The binder covered a surface of β-strands and neighboring loops on a putative ATP-dependent zinc protease domain-containing protein from Alteromonadales. Exposed hydrophobic side chains lay there among lysines and arginines, and the 79-residue minibinder met them with its first and third helices and an acidic tail. All structures and outcomes described here were predicted computationally, and none was checked by experiment.

Target sequence: MLKKIGLCMLLLSTSVLAQDKAIIGPTAQMSVAETKLTFVARIDTGAVNTSLNAFDLQVEGGSAKKMKDNVGKIIHFTTENASGERERLSAPIVRTSTVSNSQGRETRYMVWLHVGFDGKERKVLVNLRDRSHMDYKLLIGRSWLKGKYIVDVSDKKVIGPVSPIHIVETGILVKHNWTPDFVTFHSCSVLNHLA

Starting binder sequence: QEEEGEEEEEEEEEERKRMRRLIKLMEELLEVYKDDIDEEAMQALRDLITVVVSLGSYKEIKELYNAFVDFFDEEEEEE

Modelled complex:
């Protein structure tokens, strides 16, 4: 029985190894299953881990002085997407991590979340940081991308579902010389309603 | 005295909940990273969890947990 099970696992592994990676752009509409929300995310190959907008953090049973001492406790937090939709979540603190970026170093709690794109989810560690004043409320790091995605950094811009006319017509708007006001950016929202 | 006993029981119950949570988190780490480590290493990690859990000590389970997260740890950068 164990040998038959091992053979089945090997055959399945071989099939998985034959699959090509999917393409994802520099931004994407992403789901976070636990929130039942979607986010316009920045795909950030400069980040190890995914980062989610979170504020009003509360650790069950009291917050210890050292953040590492809170590992294994339940943390409560509020998240909000760019549309202003909010959810209050709770999750075990899996670990802490110290994040280095252009603004310095800070330590963040990390939790498990299921982050999805195009109907496919991956369970990944996600750090929690207040991103309320940032353009992107979700950053997708290398841990989510690894082994499954190639990032196409072309200049094409994806902000949620867009009509095919908008994507194709970016050049047409330039051809029509409709520069003033681009009202055109406002019109992109209207064109989404035309599909 | 009775009140003191009730607080001690509540602390022991919270410790047991936290211990069970750490065990579950270790199993989740192994499942998420199963394709990143070879089968021999995976089995050794499972065997280690089984042994440490059988001891039932929160201290040892916490130490094992910290070693697990350090094993999968990578210095985090964010652009």

Each round applied one or two replacements to the baseline, the best binder up to that point.

## Round 1: Leu25 and Glu28

The variant combining leucine 25 to aspartate with glutamate 28 to lysine was set against the baseline, and its predicted binding was far inferior. In helix 1, Leu25 had rested on target Pro92 and Val94, while Glu28 had hydrogen-bonded to target Trp112 and paired with target Lys123. The variant could not be placed reliably. Burying a charge and bringing two lysines together could each have been responsible.

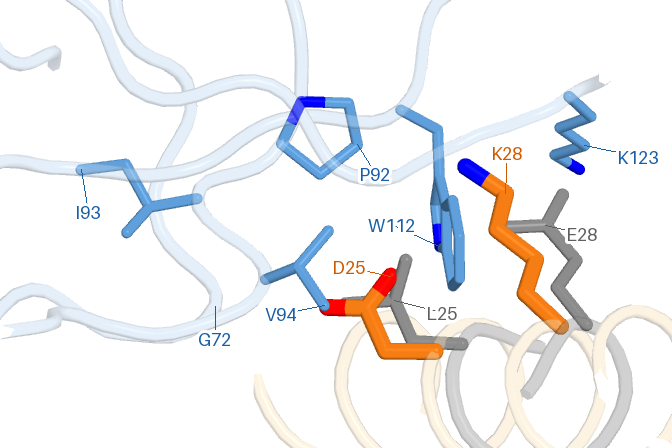
Leucine 25 to aspartate and glutamate 28 to lysine, overlaid on the earlier pose, with old side chains gray, new ones orange and target residues, including Pro92, Val94, Trp112 and Lys123, blue. Dashes in these pictures mark polar contacts in a single prediction; a bond that most other predictions lack is treated as absent in the text.

## Round 2: Glu76

Glutamate 76 to leucine had an unfavorable computed effect on binding. This tail glutamate had hydrogen-bonded to target Ser97 and Asn127 while lying against Asn49 and Val99. No dependable pose emerged with leucine, perhaps because its side chain cannot form those bonds.

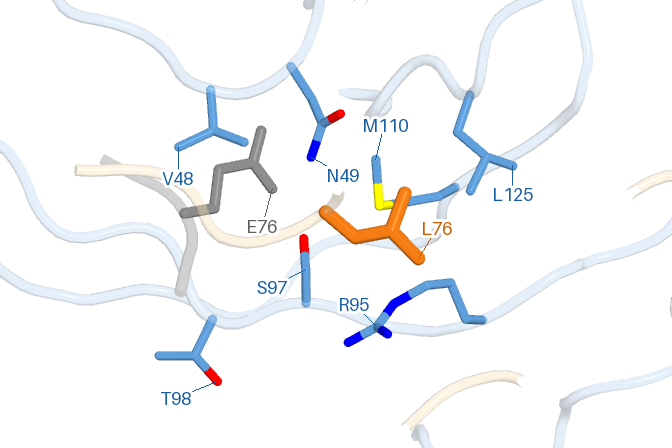
Glutamate 76 to leucine, overlaid on the earlier pose near target Val48, Asn49 and Ser97.

## Round 3: Val69

For valine 69 to leucine, predicted affinity improved, and the replacement entered the baseline. Both side chains reached from helix 3 to target Arg95. The longer leucine may have fitted more snugly along the arginine's hydrocarbon stem.

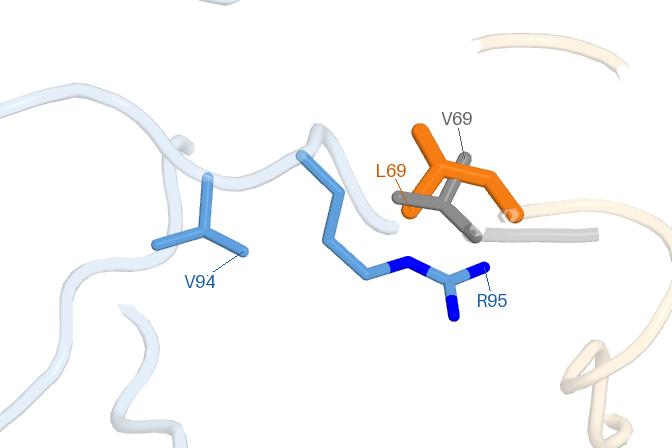
Valine 69 to leucine beside target Val94 and Arg95.

## Round 4: Leu22

Leucine 22 to tyrosine weakened the modelled interaction. The leucine, in helix 1, had only grazed target Val71 and Gly72, whereas tyrosine pressed against both and hydrogen-bonded to the Val71 backbone. These added contacts did not explain the decline.

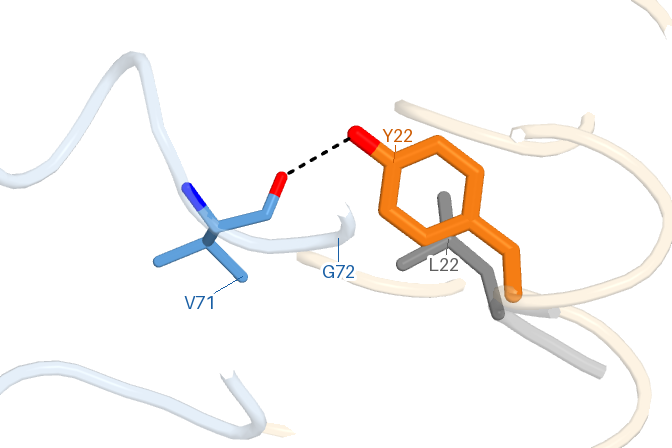
Leucine 22 to tyrosine beside target Val71 and Gly72.

## Round 5: Leu29

With leucine 29 to alanine in place, the binder was expected to bind about equally well, and the baseline kept leucine. Alanine still reached target Trp112 from helix 1, which may be why the truncation was tolerated. Elsewhere, binder Glu76 lost its hydrogen bond to target Ser97 at no evident cost.

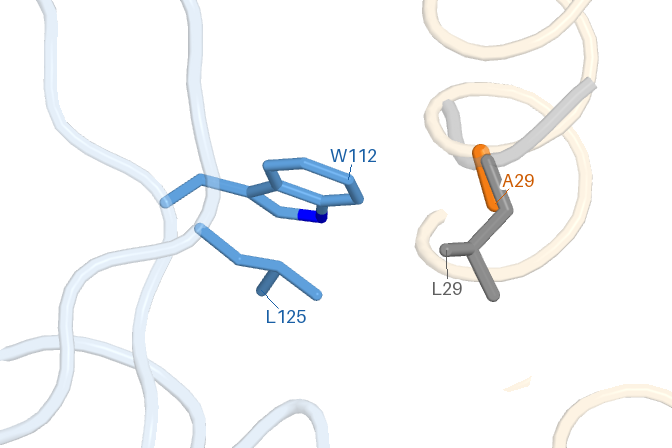
Leucine 29 to alanine near target Trp112 and Leu125.

## Round 6: Arg21

Following arginine 21 to phenylalanine, predicted affinity fell far below the baseline. This helix 1 arginine had lain across target Ile74 and Pro92 and hydrogen-bonded to the backbone of target Gly72. The variant had no convincing placement. Phenylalanine offers nonpolar surface but no side-chain donor, so the arginine's polar tip or flexible reach probably mattered.

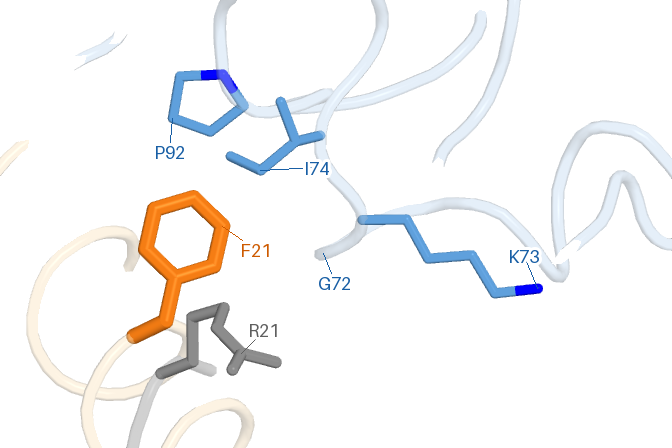
Arginine 21 to phenylalanine near target Gly72, Lys73, Ile74 and Pro92.

## Round 7: Glu28

Compared with the baseline, glutamate 28 to aspartate gave superior predicted binding and was carried forward. Aspartate kept the salt bridge to target Lys123 and the packing against Trp112, but gave up the hydrogen bond to that tryptophan. Binder Lys24 also came near the like-charged target Lys123. Neither change explained the gain, though a shorter acid may lose less freedom on forming a salt bridge.

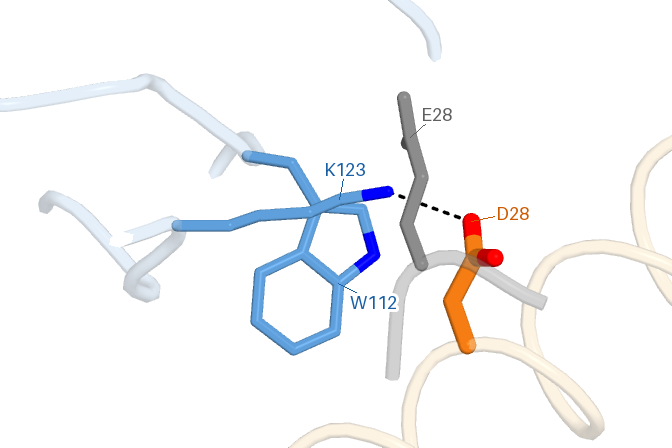
Glutamate 28 to aspartate beside target Trp112 and Lys123.

## Round 8: Leu29 and Asp73

The computed effect of leucine 29 to valine with aspartate 73 to asparagine was strongly unfavorable. Valine scarcely reached target Trp112, and the neutral asparagine, just past helix 3, lost the salt bridge to target Arg95. Among other shifts, binder Arg18 lost a hydrogen bond to the backbone of target Val71. The earlier tolerance of alanine at position 29 pointed toward the missing salt bridge, but neither replacement was tried alone.

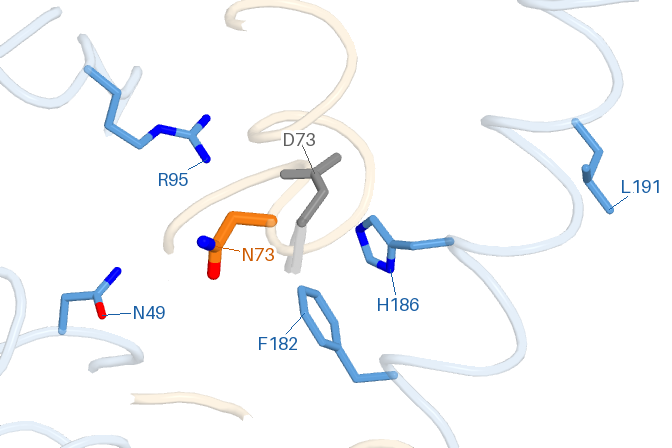
Aspartate 73 to asparagine with target residues including Asn49 and Arg95.

## Round 9: Glu76

Glutamate 76 to leucine, repeated on the current baseline, again weakened the predicted interaction. Glutamate had hydrogen-bonded to target Asn49, Ser97 and Asn127, and through its backbone to Ser100. Leucine merely brushed target Val48, and binder Glu78 lost its salt bridges to target Arg129 and Arg131. This suggested that the polar contacts of Glu76 helped position the tail.

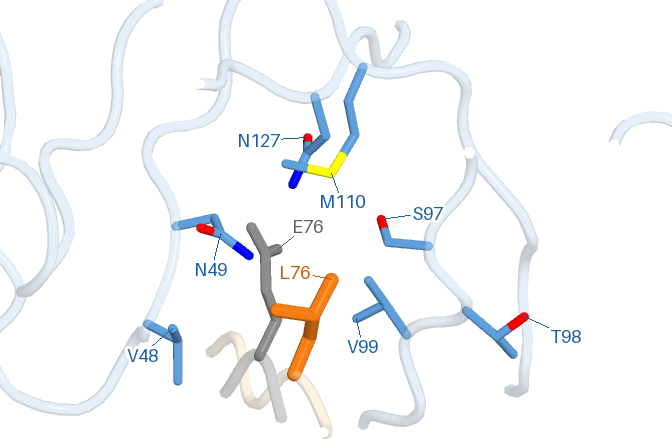
Glutamate 76 to leucine among target Val48, Asn49, Ser97, Val99 and Asn127.

## Round 10: Asn66 and Glu77

With asparagine 66 to aspartate and glutamate 77 to alanine, the binder was expected to bind worse. Position 66, in helix 3, had no lasting target contact in either form. In the tail, Glu77 had shared a backbone hydrogen bond with target Val48, while alanine only skimmed target Ser100. Binder Arg18 also lost its contacts with target Val71 and Lys73, hinting at a wider disturbance that could not be assigned to either replacement.

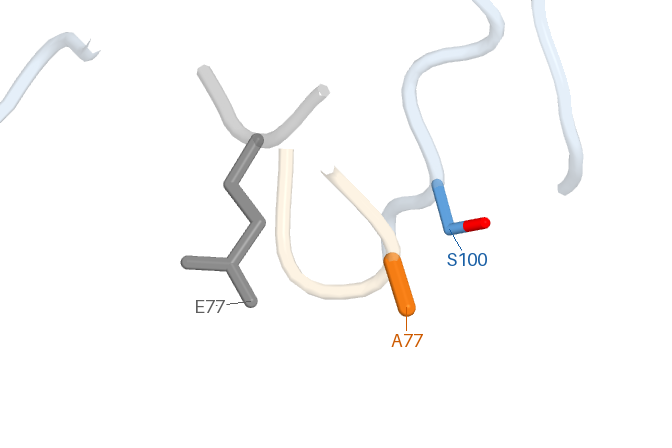
Glutamate 77 to alanine near target Ser100, with the old binder overlaid on the new pose.

## Round 11: Glu2 and Leu29

After glutamate 2 to serine and leucine 29 to phenylalanine, predicted affinity increased, and both joined the baseline. Position 2, at the start of helix 1, made no persistent target contact before or after. Where Leu29 had met only target Trp112, phenylalanine also covered Val94 and Leu125. Broader hydrophobic burial was the likelier cause, although the two replacements were not separated.

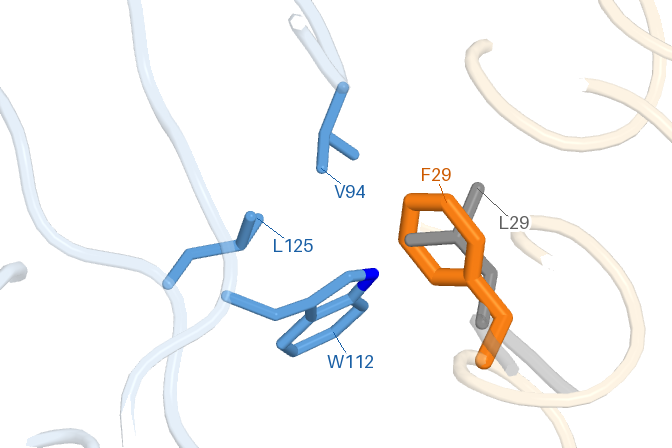
Leucine 29 to phenylalanine beside target Val94, Trp112 and Leu125.

## Round 12: Phe72

Against that baseline, phenylalanine 72 to valine showed inferior modelled binding. The helix 3 ring had lightly touched target Arg95, and valine had no regular partner on the target. Binder Glu74 also lost its packing against target Val48, so the ring may have acted indirectly by supporting the start of the tail.

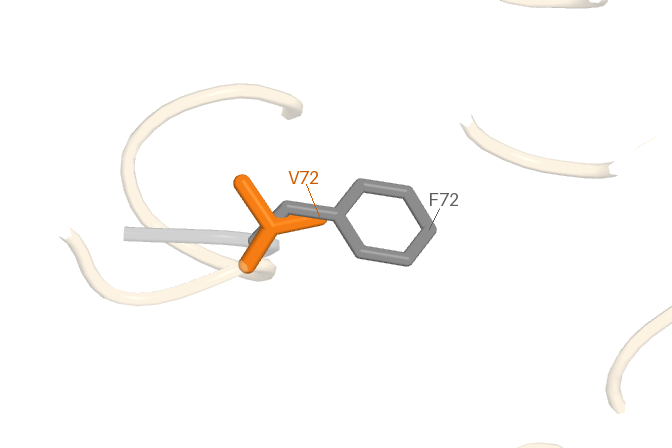
Phenylalanine 72 to valine, with no target residue close enough to draw.

## Round 13: Arg20

Arginine 20 to glutamate had essentially no computed effect on binding and was not kept. Neither residue engaged the target consistently from this helix 1 position, which probably explained why a charge reversal right beside binder Arg21 was tolerated.

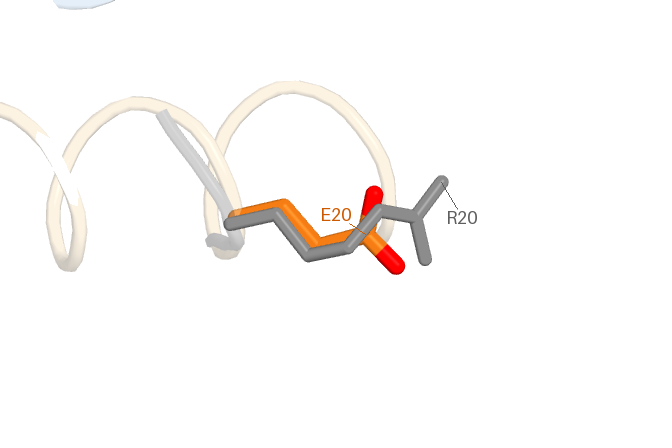
Arginine 20 to glutamate, with no target residue in drawing range.

## Round 14: Ala44

For alanine 44 to arginine, predicted affinity held roughly steady, and the baseline stood. Neither side chain made lasting contact with the target from helix 2. Binder Glu78 slipped off target Val99 without apparent penalty.

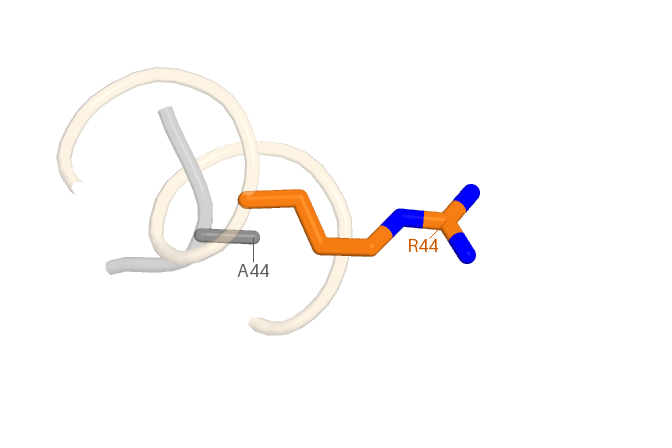
Alanine 44 to arginine, with no target residue near enough to show.

## Round 15: Glu77 and Glu78

Glutamate 77 to tyrosine with glutamate 78 to valine left predicted binding about the same and was not adopted. Glu77 had formed a salt bridge with target Arg142, and Glu78 with target Arg108 and Arg131. Their replacements only grazed target Val48 and Gly46, respectively, and the pose shifted. Either these salt bridges contributed little, as is common for solvent-exposed pairs, or the new pose compensated.

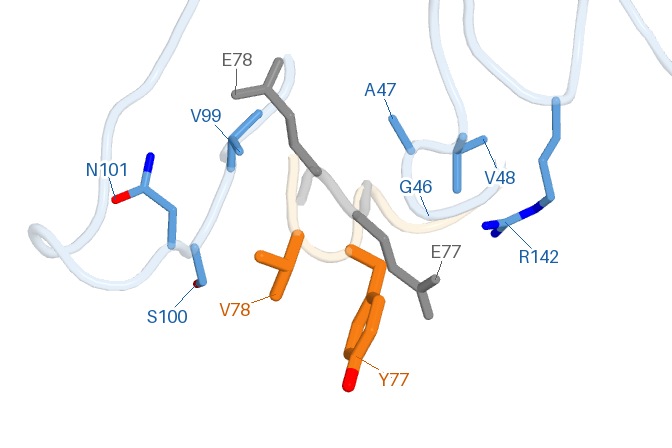
Glutamate 77 to tyrosine and glutamate 78 to valine near target Gly46, Ala47, Val48, Val99 and Arg142.

## Round 16: Val51 and Ser54

With valine 51 to glutamate and serine 54 to threonine, binding was expected to be much the same, and the baseline was retained. Both helix 2 positions lacked stable target contacts before and after. Binder Glu76 lost its packing against target Asn49 and Val99, with no clear consequence.

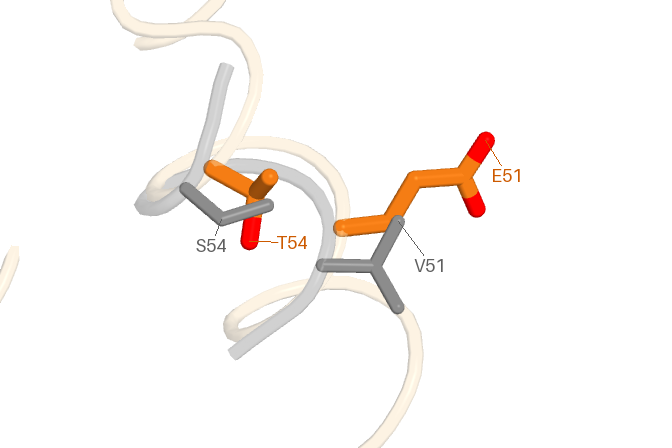
Valine 51 to glutamate and serine 54 to threonine, with no target residue close enough to draw.

## The resulting design

The best design carried glutamate 2 to serine, glutamate 28 to aspartate, leucine 29 to phenylalanine and valine 69 to leucine. Its interface was modelled with confidence, and its predicted binding was far better than that of the starting design.

Final binder sequence: QSEEGEEEEEEEEEERKRMRRLIKLMEDFLEVYKDDIDEEAMQALRDLITVVVSLGSYKEIKELYNAFLDFFDEEEEEE

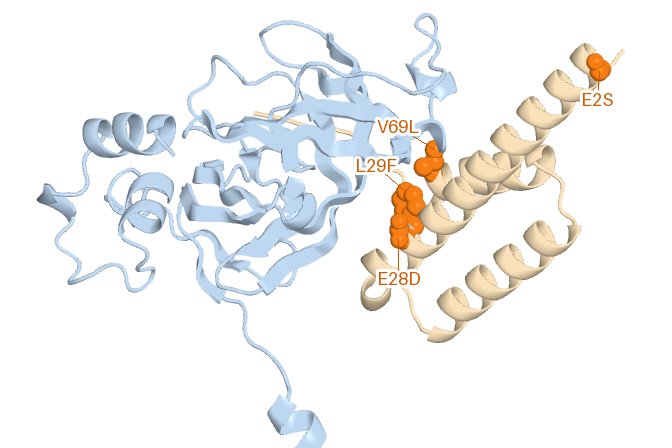
The whole final complex, with the target pale blue, the binder pale orange and side chains that differ from the start as orange spheres.

On helix 1, the predictions favored arginine at 21, reaching the backbone of target Gly72, and an acid at 28, preferably aspartate, facing target Lys123. The best design also covered the target's hydrophobic patch of Pro92, Val94, Trp112 and Leu125 with binder Leu25 and Phe29, although the evidence for both came from paired replacements. Around target Arg95, the preferred binder residues were leucine at 69, phenylalanine at 72 and probably an acid at 73. In the tail, glutamate at 76 suited the polar site formed by target Asn49, Ser97 and Asn127.

The predictions disfavored phenylalanine at 21, tyrosine at 22, valine at 72 and leucine at 76, as well as the binder pairs Asp25 with Lys28, Val29 with Asn73, and Asp66 with Ala77. They were largely indifferent to the replacements tried at 20, 44, 51 and 54, and even to exchanging the salt-bridging glutamates at 77 and 78 for tyrosine and valine.